Changes to a minibinder against a bacterial SDR family oxidoreductase

The target was a bacterial SDR family NAD(P)-dependent oxidoreductase.

Target sequence: MTKALLPELKKANGAKVVQITSRAHWFSPFHFGDPNFIDTPYDKWVAYGQSKTAVSLLSVALDELYKKDNIRSFAVHPGSIVTNLSHNLTDEELSEMGAINKNGERGYDSYNNEHKTIKEGAATIVWCAVSQQLAGYGGVYCENGDIAPIATDDTDRIGVKPWAIDKEAAHTLWEETPLLFK

Starting binder: RFYLSFFFSFDPDNEEEELEAVEEALELEPDDEFFKEILREALKELIKIAKEKDASVGVEPDGDGFAIFFFFQ

Here is the predicted structure of the unmutated complex.
């Protein structure tokens, strides 16, 4: 998110910012003490999870800071989709992602709240940008065409972890972001 | 930054060319086809809605993905 556009958005008659997060935020909160894994072992899934948690936190902070200027911010998980590009992955790699069905074919065993078509994946993004159902909302995590509930059961793949929408963490990340990139 | 506004006047006859320019400007990796296809579908719908409402659509890089802006002039 570049801050260069904020002056233009403040001049507008209302603005929506939609940022792409992921279910992968479940893998990790943001590691404020060691975000670059200098003193802890690097794990690519933990690092990816941290990056998506950061996207969600920055969206919360953006909304808190600029909602008085009619700028509302949303983090969206579009779903998991098997695309044409996934044919470049081995069946073993797809199996590790859950993208091989029980018949040994590429694809999911069923389509549900997590596995989406391209149109379904885009729909939540469009909904966050334009829906009147979100009037008065912002700084929320969205999936499945709705504001996500707090995740309480790791087996149902529904909802947002509290660490990805924590307002104190969001504020801290926003304040520390320039230092982290210097 | 200057290129963030080229979506505001999408020409239906050049839609594919304009979408490819956005993907290049966002520096999306070739193996990020998931994000490319989602982005294309979302932008097609948002541009239609923006024209109907006299609004604007922008897009910029955001980590390994993108951020979309929808706003009124």

Every structure and binding effect described here was predicted by computation, and none was measured.

The first trial changed the binder's glutamate 37 to glutamine, lysine 53 to arginine, alanine 67 to arginine and phenylalanine 72 to glutamine. This binder was predicted to engage the target more tightly than the starting design, and became the incumbent, the best design so far. Arg67 reached further than alanine, lying against target Val17 and hydrogen-bonding to Gln19, while Arg53 found the backbone of target Val130. Gln37 kept target Ile118 but left Thr83, and Gln72 preserved the backbone bonds to target Asn13 and Gly14. The new hydrogen bonds plausibly helped.

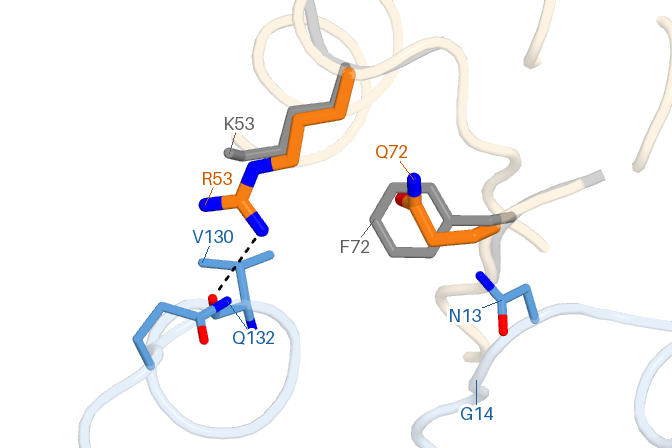
Phenylalanine 72 to glutamine and lysine 53 to arginine near target Asn13, Gly14 and Val130, with old side chains gray, new ones orange and target residues blue. Dashes in these pictures mark polar contacts in a single prediction; a bond that most other predictions lack is treated as absent in the text.

Next came aspartate 62 to phenylalanine and phenylalanine 66 to isoleucine. The predicted affinity exceeded the incumbent's, and both were carried forward. On the binder's first strand, Asp62 had only grazed the target, whereas Phe62 settled onto its Gln19, Val55 and Leu58. Covering that largely nonpolar patch probably outweighed the loss of Phe66's packing on target Ile20 and Ile125, and of binder Asp64's salt bridge to target Lys52.

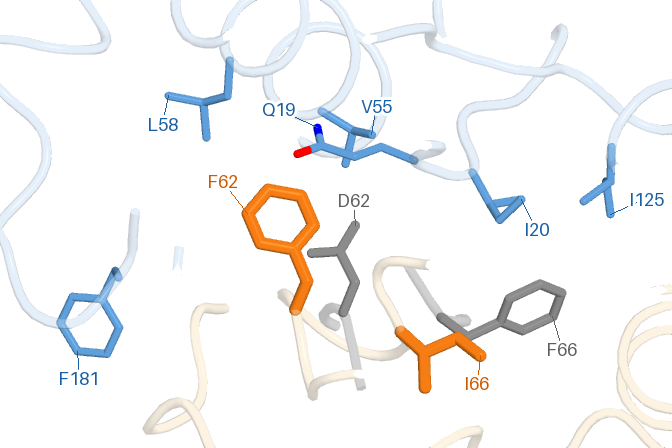
Aspartate 62 to phenylalanine and phenylalanine 66 to isoleucine, with target Gln19, Ile20, Val55, Leu58 and Ile125.

Applied to the incumbent, glutamate 45 to asparagine, isoleucine 66 to valine and isoleucine 68 to valine were about neutral in the model, and were not kept. Asn45 drew back from target Val126, but on the binder's second strand Val66 gained a backbone bond to target Ile20 and Val68 held the one to Val18. Valine, like isoleucine, is beta-branched and suits a strand.

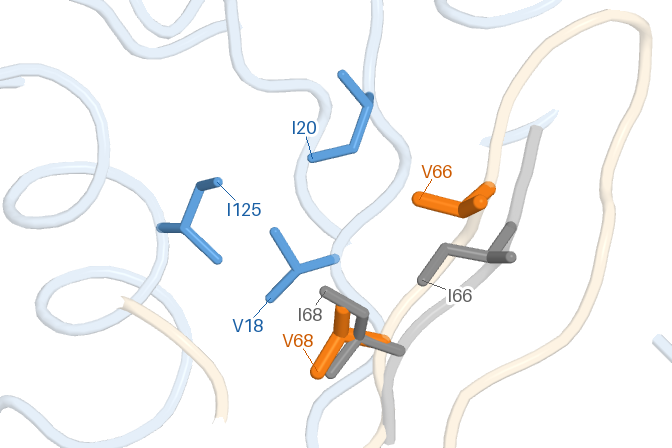
Isoleucines 68 and 66 to valine, with target Val18, Ile20 and Ile125.

Isoleucine 38 to phenylalanine, isoleucine 49 to phenylalanine and phenylalanine 71 to glutamine together weakened predicted binding. On the binder's second helix, Phe38 traded target Ile118 for Ile81 and Ile125, and Phe49 added Val126, while Gln71 on the strand lost target Glu8. Binder Phe34 and Phe35 also lost packing, suggesting that the added bulk unsettled the helix.

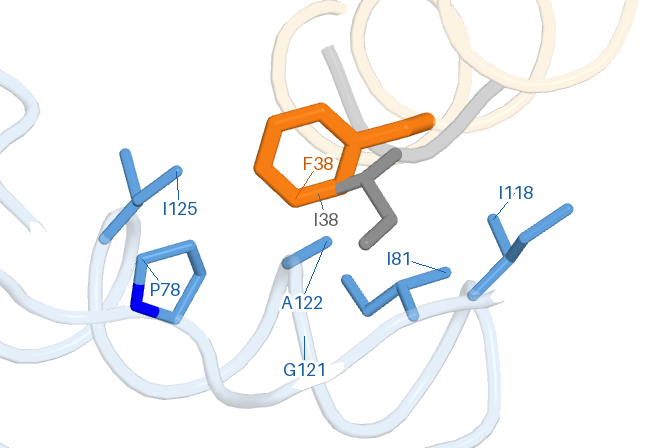
Isoleucine 38 to phenylalanine among target Pro78, Ile81, Ile118, Gly121, Ala122 and Ile125.

With phenylalanine 35 to leucine, glutamate 60 to glutamine and phenylalanine 69 to leucine, the model left the interface about as strong as before, and the incumbent stayed. Leu35 still touched target Ile20, and Gln60 exchanged a hydrogen bond to target Thr2 for contact with Leu5. Leu69 kept target Leu5 and Val17 while losing Met1 and Leu9. Neither ring appeared essential.

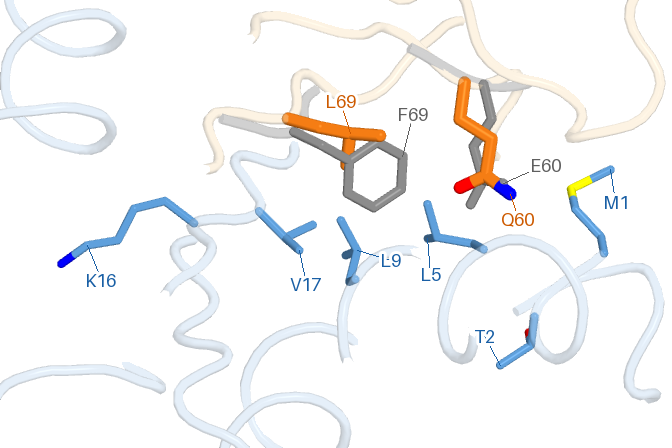
Phenylalanine 69 to leucine and glutamate 60 to glutamine, with target Met1, Thr2, Leu5, Leu9 and Val17.

The following trial combined isoleucine 38 to valine, phenylalanine 69 to isoleucine and phenylalanine 70 to valine. Versus the incumbent, this was probably the stronger binder in the calculation, and it took over. Yet each side chain touched less: Val38 retained only target Ile118 and Gly121, Ile69 only Leu5 and Leu9, and Val70 just its backbone bond to Lys16, giving up Ala129 and Val130. Binder Phe34 gained target Lys116. The contacts hardly explain the improvement, though smaller, beta-branched residues may have let helix and strand seat more comfortably.

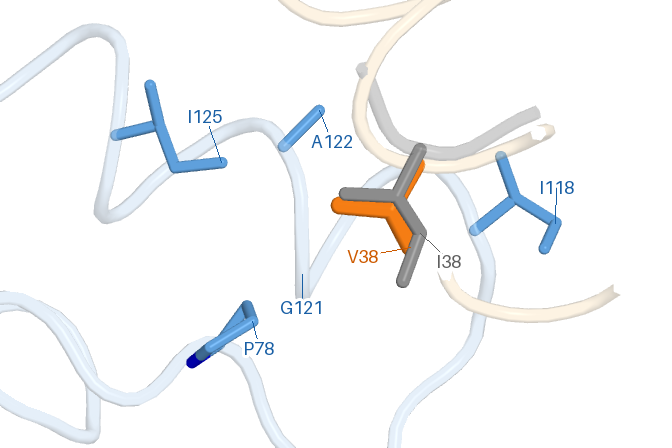
Isoleucine 38 to valine, with target Pro78, Ile118, Gly121, Ala122 and Ile125.

A binder bearing alanine 42 to isoleucine, isoleucine 66 to methionine, isoleucine 69 to valine and valine 70 to asparagine was predicted to engage the target far less tightly, and could not be placed reliably. Ala42 had sat against target Ala122 and Ile125, where isoleucine might not fit. Asparagine also favors strands less than valine, so the pairing with target Lys16 may have suffered.

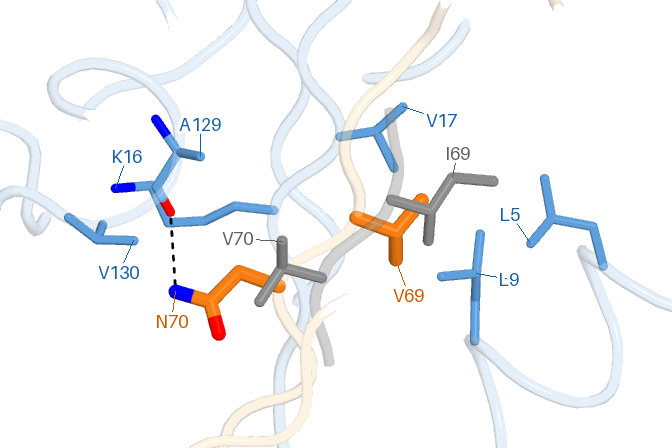
Valine 70 to asparagine and isoleucine 69 to valine, with target Leu5, Leu9, Lys16 and Val17.

The affinity computed for valine 70 to tryptophan with glutamine 72 to asparagine trailed the incumbent's. Trp70 recovered target Ala129 and Val130, and Asn72 added a hydrogen bond to the backbone of target Asn13. However, binder Phe34 moved from target Lys116 and Ile118 toward Ser86 and Leu89, so the local gains may have cost a good fit elsewhere.

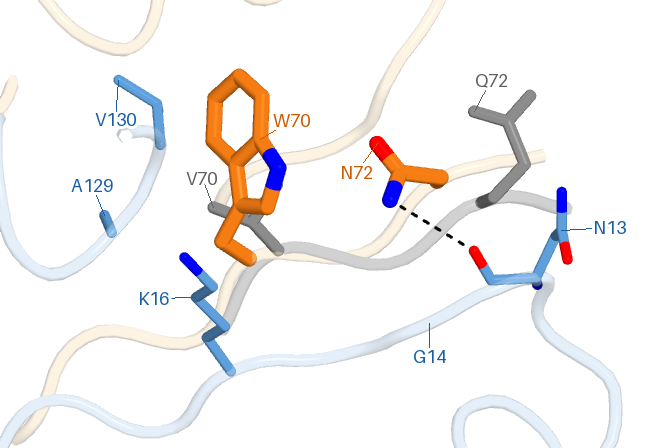
Valine 70 to tryptophan and glutamine 72 to asparagine, with target Asn13, Gly14, Lys16, Ala129 and Val130.

Applied together, tyrosine 3 to aspartate, leucine 46 to tryptophan, glutamate 60 to histidine and isoleucine 68 to glutamate strongly disfavored binding in the model. No dependable pose emerged. Leu46 had fitted against target Val126 and Ala129, and Ile68 had paired with target Val18. A large indole or a charge in these nonpolar surroundings could each have been disruptive.

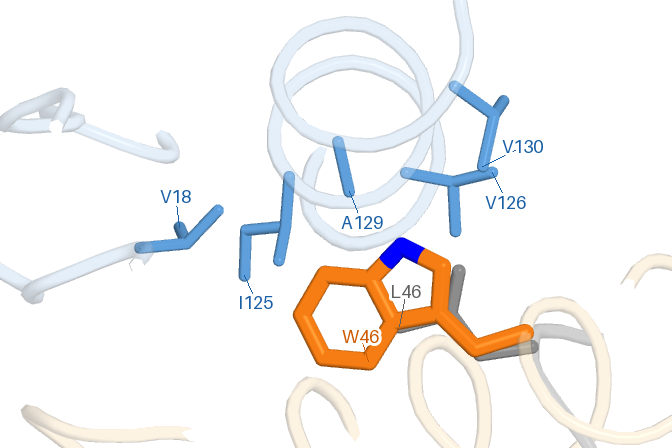
Leucine 46 to tryptophan, with target Val18, Ile125, Val126, Ala129 and Val130.

Glutamate 60 to isoleucine, aspartate 64 to glutamine, isoleucine 68 to leucine and isoleucine 69 to leucine greatly weakened predicted binding. The backbone bond to target Val18 passed from binder residue 68 to 69, and Phe71 now bonded to target Lys16, as though the strand had slipped one place. Binder Phe62 came off target Gln19 and Val55. Leucine had been tolerated at 69 earlier, making 68 the likelier suspect.

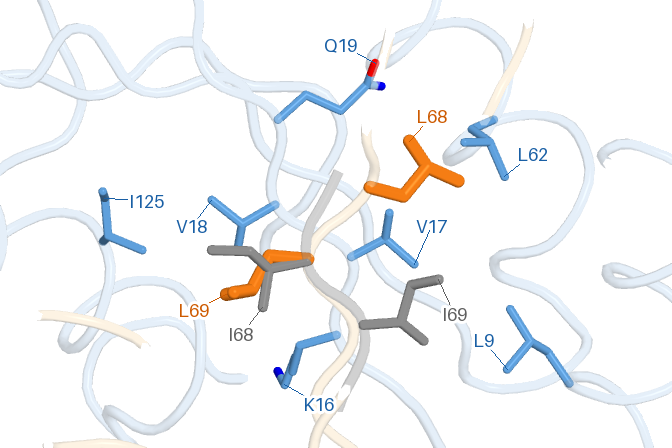
Isoleucines 68 and 69 to leucine, with target Leu9, Lys16, Val17, Val18 and Gln19.

For leucine 4 to glutamine, phenylalanine 34 to glutamine, alanine 42 to tyrosine and arginine 67 to phenylalanine, the model gave a much weaker interface. The binder's placement was uncertain. The set removed the ring that had covered target Gly79, Ser80, Ile81, Lys116 and Ile118, gave up the hydrogen bond to target Gln19 and again enlarged binder position 42, so several causes were plausible.

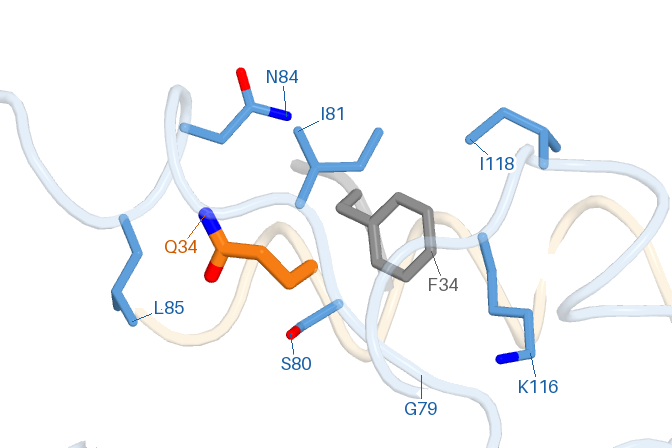
Phenylalanine 34 to glutamine, laid onto the incumbent's pose beside target Gly79, Ser80, Ile81, Lys116 and Ile118.

Versus the incumbent, the variant with arginine 67 to isoleucine and valine 70 to tyrosine was probably the weaker binder, by prediction. Ile67 still touched target Gln19 but could not hydrogen-bond to it, and no longer reached Met1 or Val17. Tyr70 gained target Val130, which apparently did not compensate, and binder Ile66 lost its backbone bond to target Ile20.

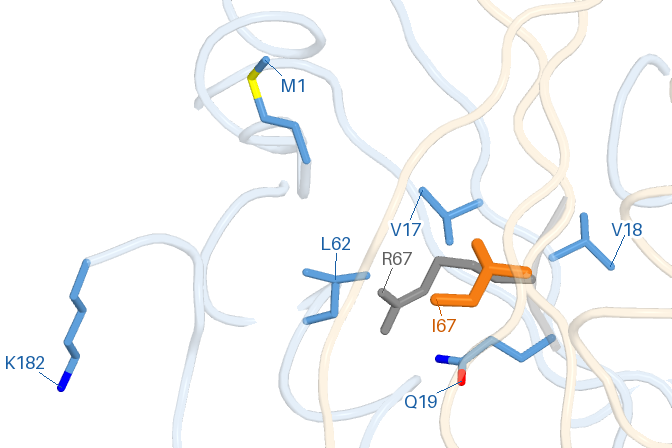
Arginine 67 to isoleucine, with target Met1, Val17, Val18 and Gln19.

The binder bearing aspartate 64 to leucine, arginine 67 to tyrosine and isoleucine 68 to leucine was expected to hold the target far less tightly. Its pose shifted, leaving Leu64 and Tyr67 with only glancing contacts. Leu68 again lay against target Val17 and Gln19 instead of bonding to Val18, which hinted that beta-branching here helped keep the strands in register.

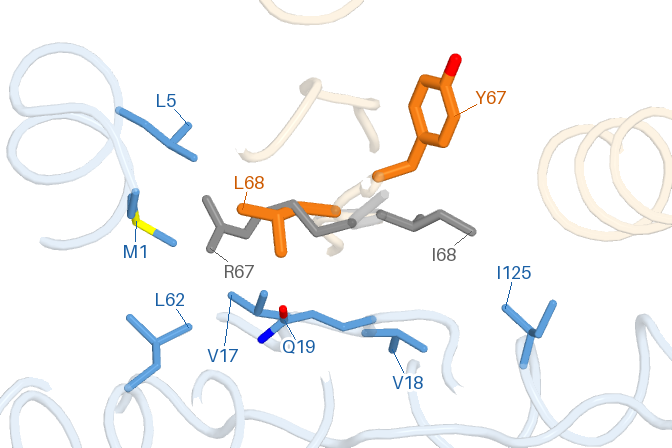
Arginine 67 to tyrosine and isoleucine 68 to leucine, with target Met1, Val17, Val18 and Gln19.

With glutamine 37 to leucine, isoleucine 49 to methionine and phenylalanine 62 to tryptophan, predicted affinity fell short of the incumbent's. All three kept the same target partners, so their own contacts did not explain it. Binder Arg67 did lose its hydrogen bond to target Gln19, perhaps because the larger Trp62 crowded that shared partner.

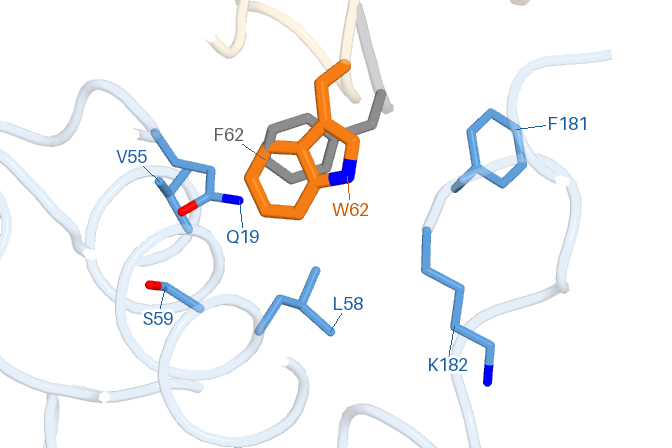
Phenylalanine 62 to tryptophan, with target Gln19, Val55, Leu58 and Lys182.

Applied to the incumbent, aspartate 31 to glycine, glutamine 37 to glutamate, valine 38 to isoleucine and valine 70 to isoleucine disfavored modelled binding. Glu37 and Ile38 found no new partners, and Gly31 lost a faint contact with target Asn88. Ile70 added packing on target Lys16 and Ala129, but binder Ile66 lost its backbone bond to target Ile20. Even modest enlargement at 38 and 70 may have been unwelcome.

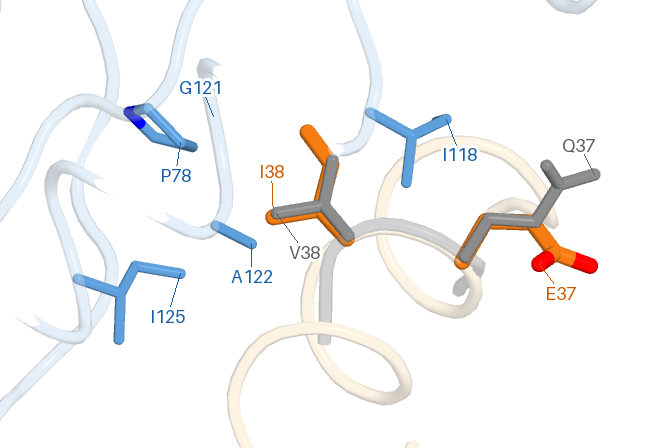
Valine 38 to isoleucine and glutamine 37 to glutamate, with target Pro78, Ile118, Gly121 and Ala122.

Leucine 4 to valine, phenylalanine 34 to tyrosine, valine 38 to methionine and glutamate 60 to glutamine lowered predicted binding. Tyr34 hydrogen-bonded to the backbone of target Thr117 but left Gly79, Ser80 and Lys116. Met38 spread onto target Pro78, Ala122 and Ile125, while both it and binder Glu41 lost target Ile118. Extra bulk again seemed to displace the helix.

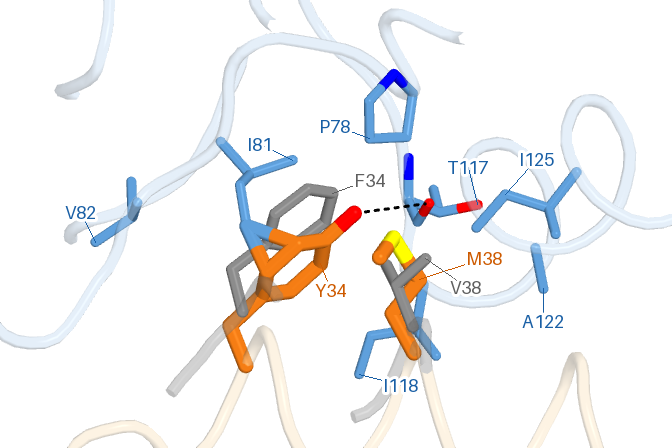
Phenylalanine 34 to tyrosine and valine 38 to methionine, with target Pro78, Ile81, Thr117, Ile118, Ala122 and Ile125.

The model found the interface about equally strong with glutamate 41 to glutamine, phenylalanine 62 to methionine and glutamine 73 to arginine, and the incumbent stayed. Gln41 lost target Lys119, and Arg73 made no steady contact. Met62 still covered target Gln19 and Leu58, though not Val55 or Lys182, suggesting that a flexible nonpolar chain could replace the ring.

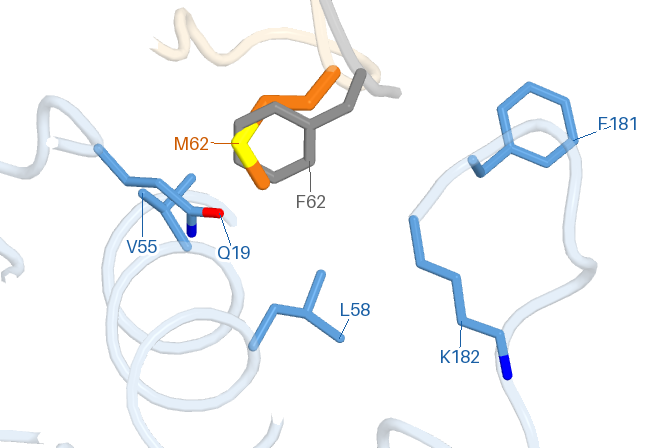
Phenylalanine 62 to methionine, with target Gln19, Val55, Leu58 and Lys182.

Versus the incumbent, the variant with serine 5 to alanine, alanine 42 to glutamate and isoleucine 68 to leucine was predicted to be much the weaker binder. It had no trustworthy pose. Glu42 would have pressed a charge against target Ala122 and Ile125, but Leu68 had already accompanied large losses, so the blame could not be divided.

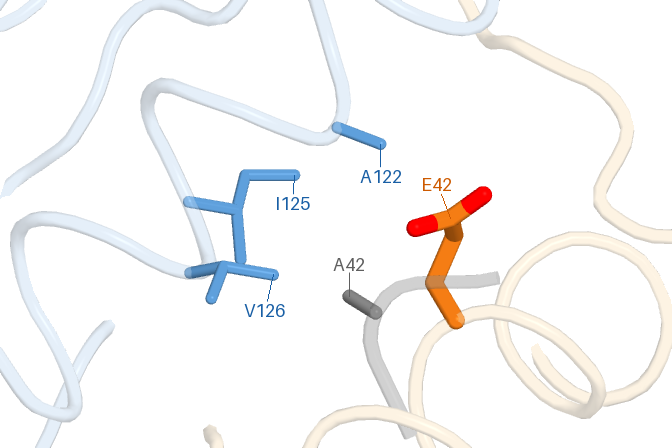
Alanine 42 to glutamate, with target Ala122, Ile125 and Val126.

The best design overall came from the sixth trial and retained the changes of the first two. It was predicted to bind far better than the start, with a confidently modelled interface.

Final binder: RFYLSFFFSFDPDNEEEELEAVEEALELEPDDEFFKQVLREALKELIKIAKERDASVGVEPFGDGIRIIVFQQ

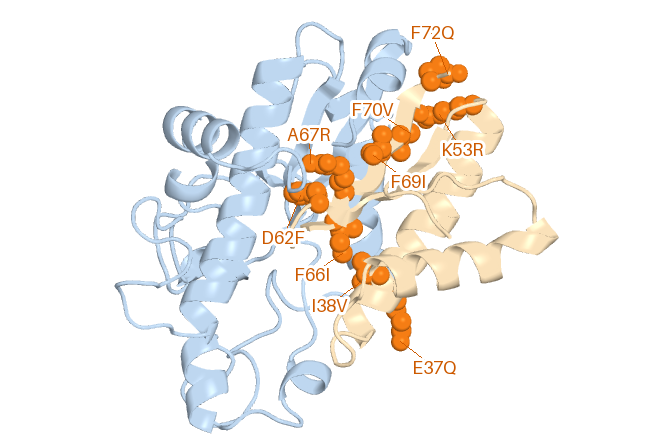
The final complex, with the target pale blue, the binder pale orange and side chains that differ from the start as orange spheres.

Although changes were never tested singly, the predictions favored a consistent arrangement. The binder's second strand paired with the target through backbone bonds from positions 66, 68, 70 and 72, running from target Ile20 back to Asn13. It did best with isoleucine or valine at 66 and 68 and valine at 70. Between these, long, polar Arg67 bonded to target Gln19, and nonpolar residues at 69 and 71 covered target Leu5, Leu9 and Ala15. On the neighboring strand, phenylalanine or methionine at 62 suited target Gln19 and Leu58.

Along the binder's second helix, the predictions favored phenylalanine at 34 over the target's loops, small Val38 and Ala42 against target Gly121 and Ala122, and aliphatic Leu46 and Ile49 against target Val126, Ala129 and Val130. They argued against enlarging binder positions 38, 42 or 70, replacing Arg67 with a hydrophobic residue, or putting leucine or a charge at 68. Added contacts seemed to be worth little when they disturbed the strand pairing or the seating of the helix.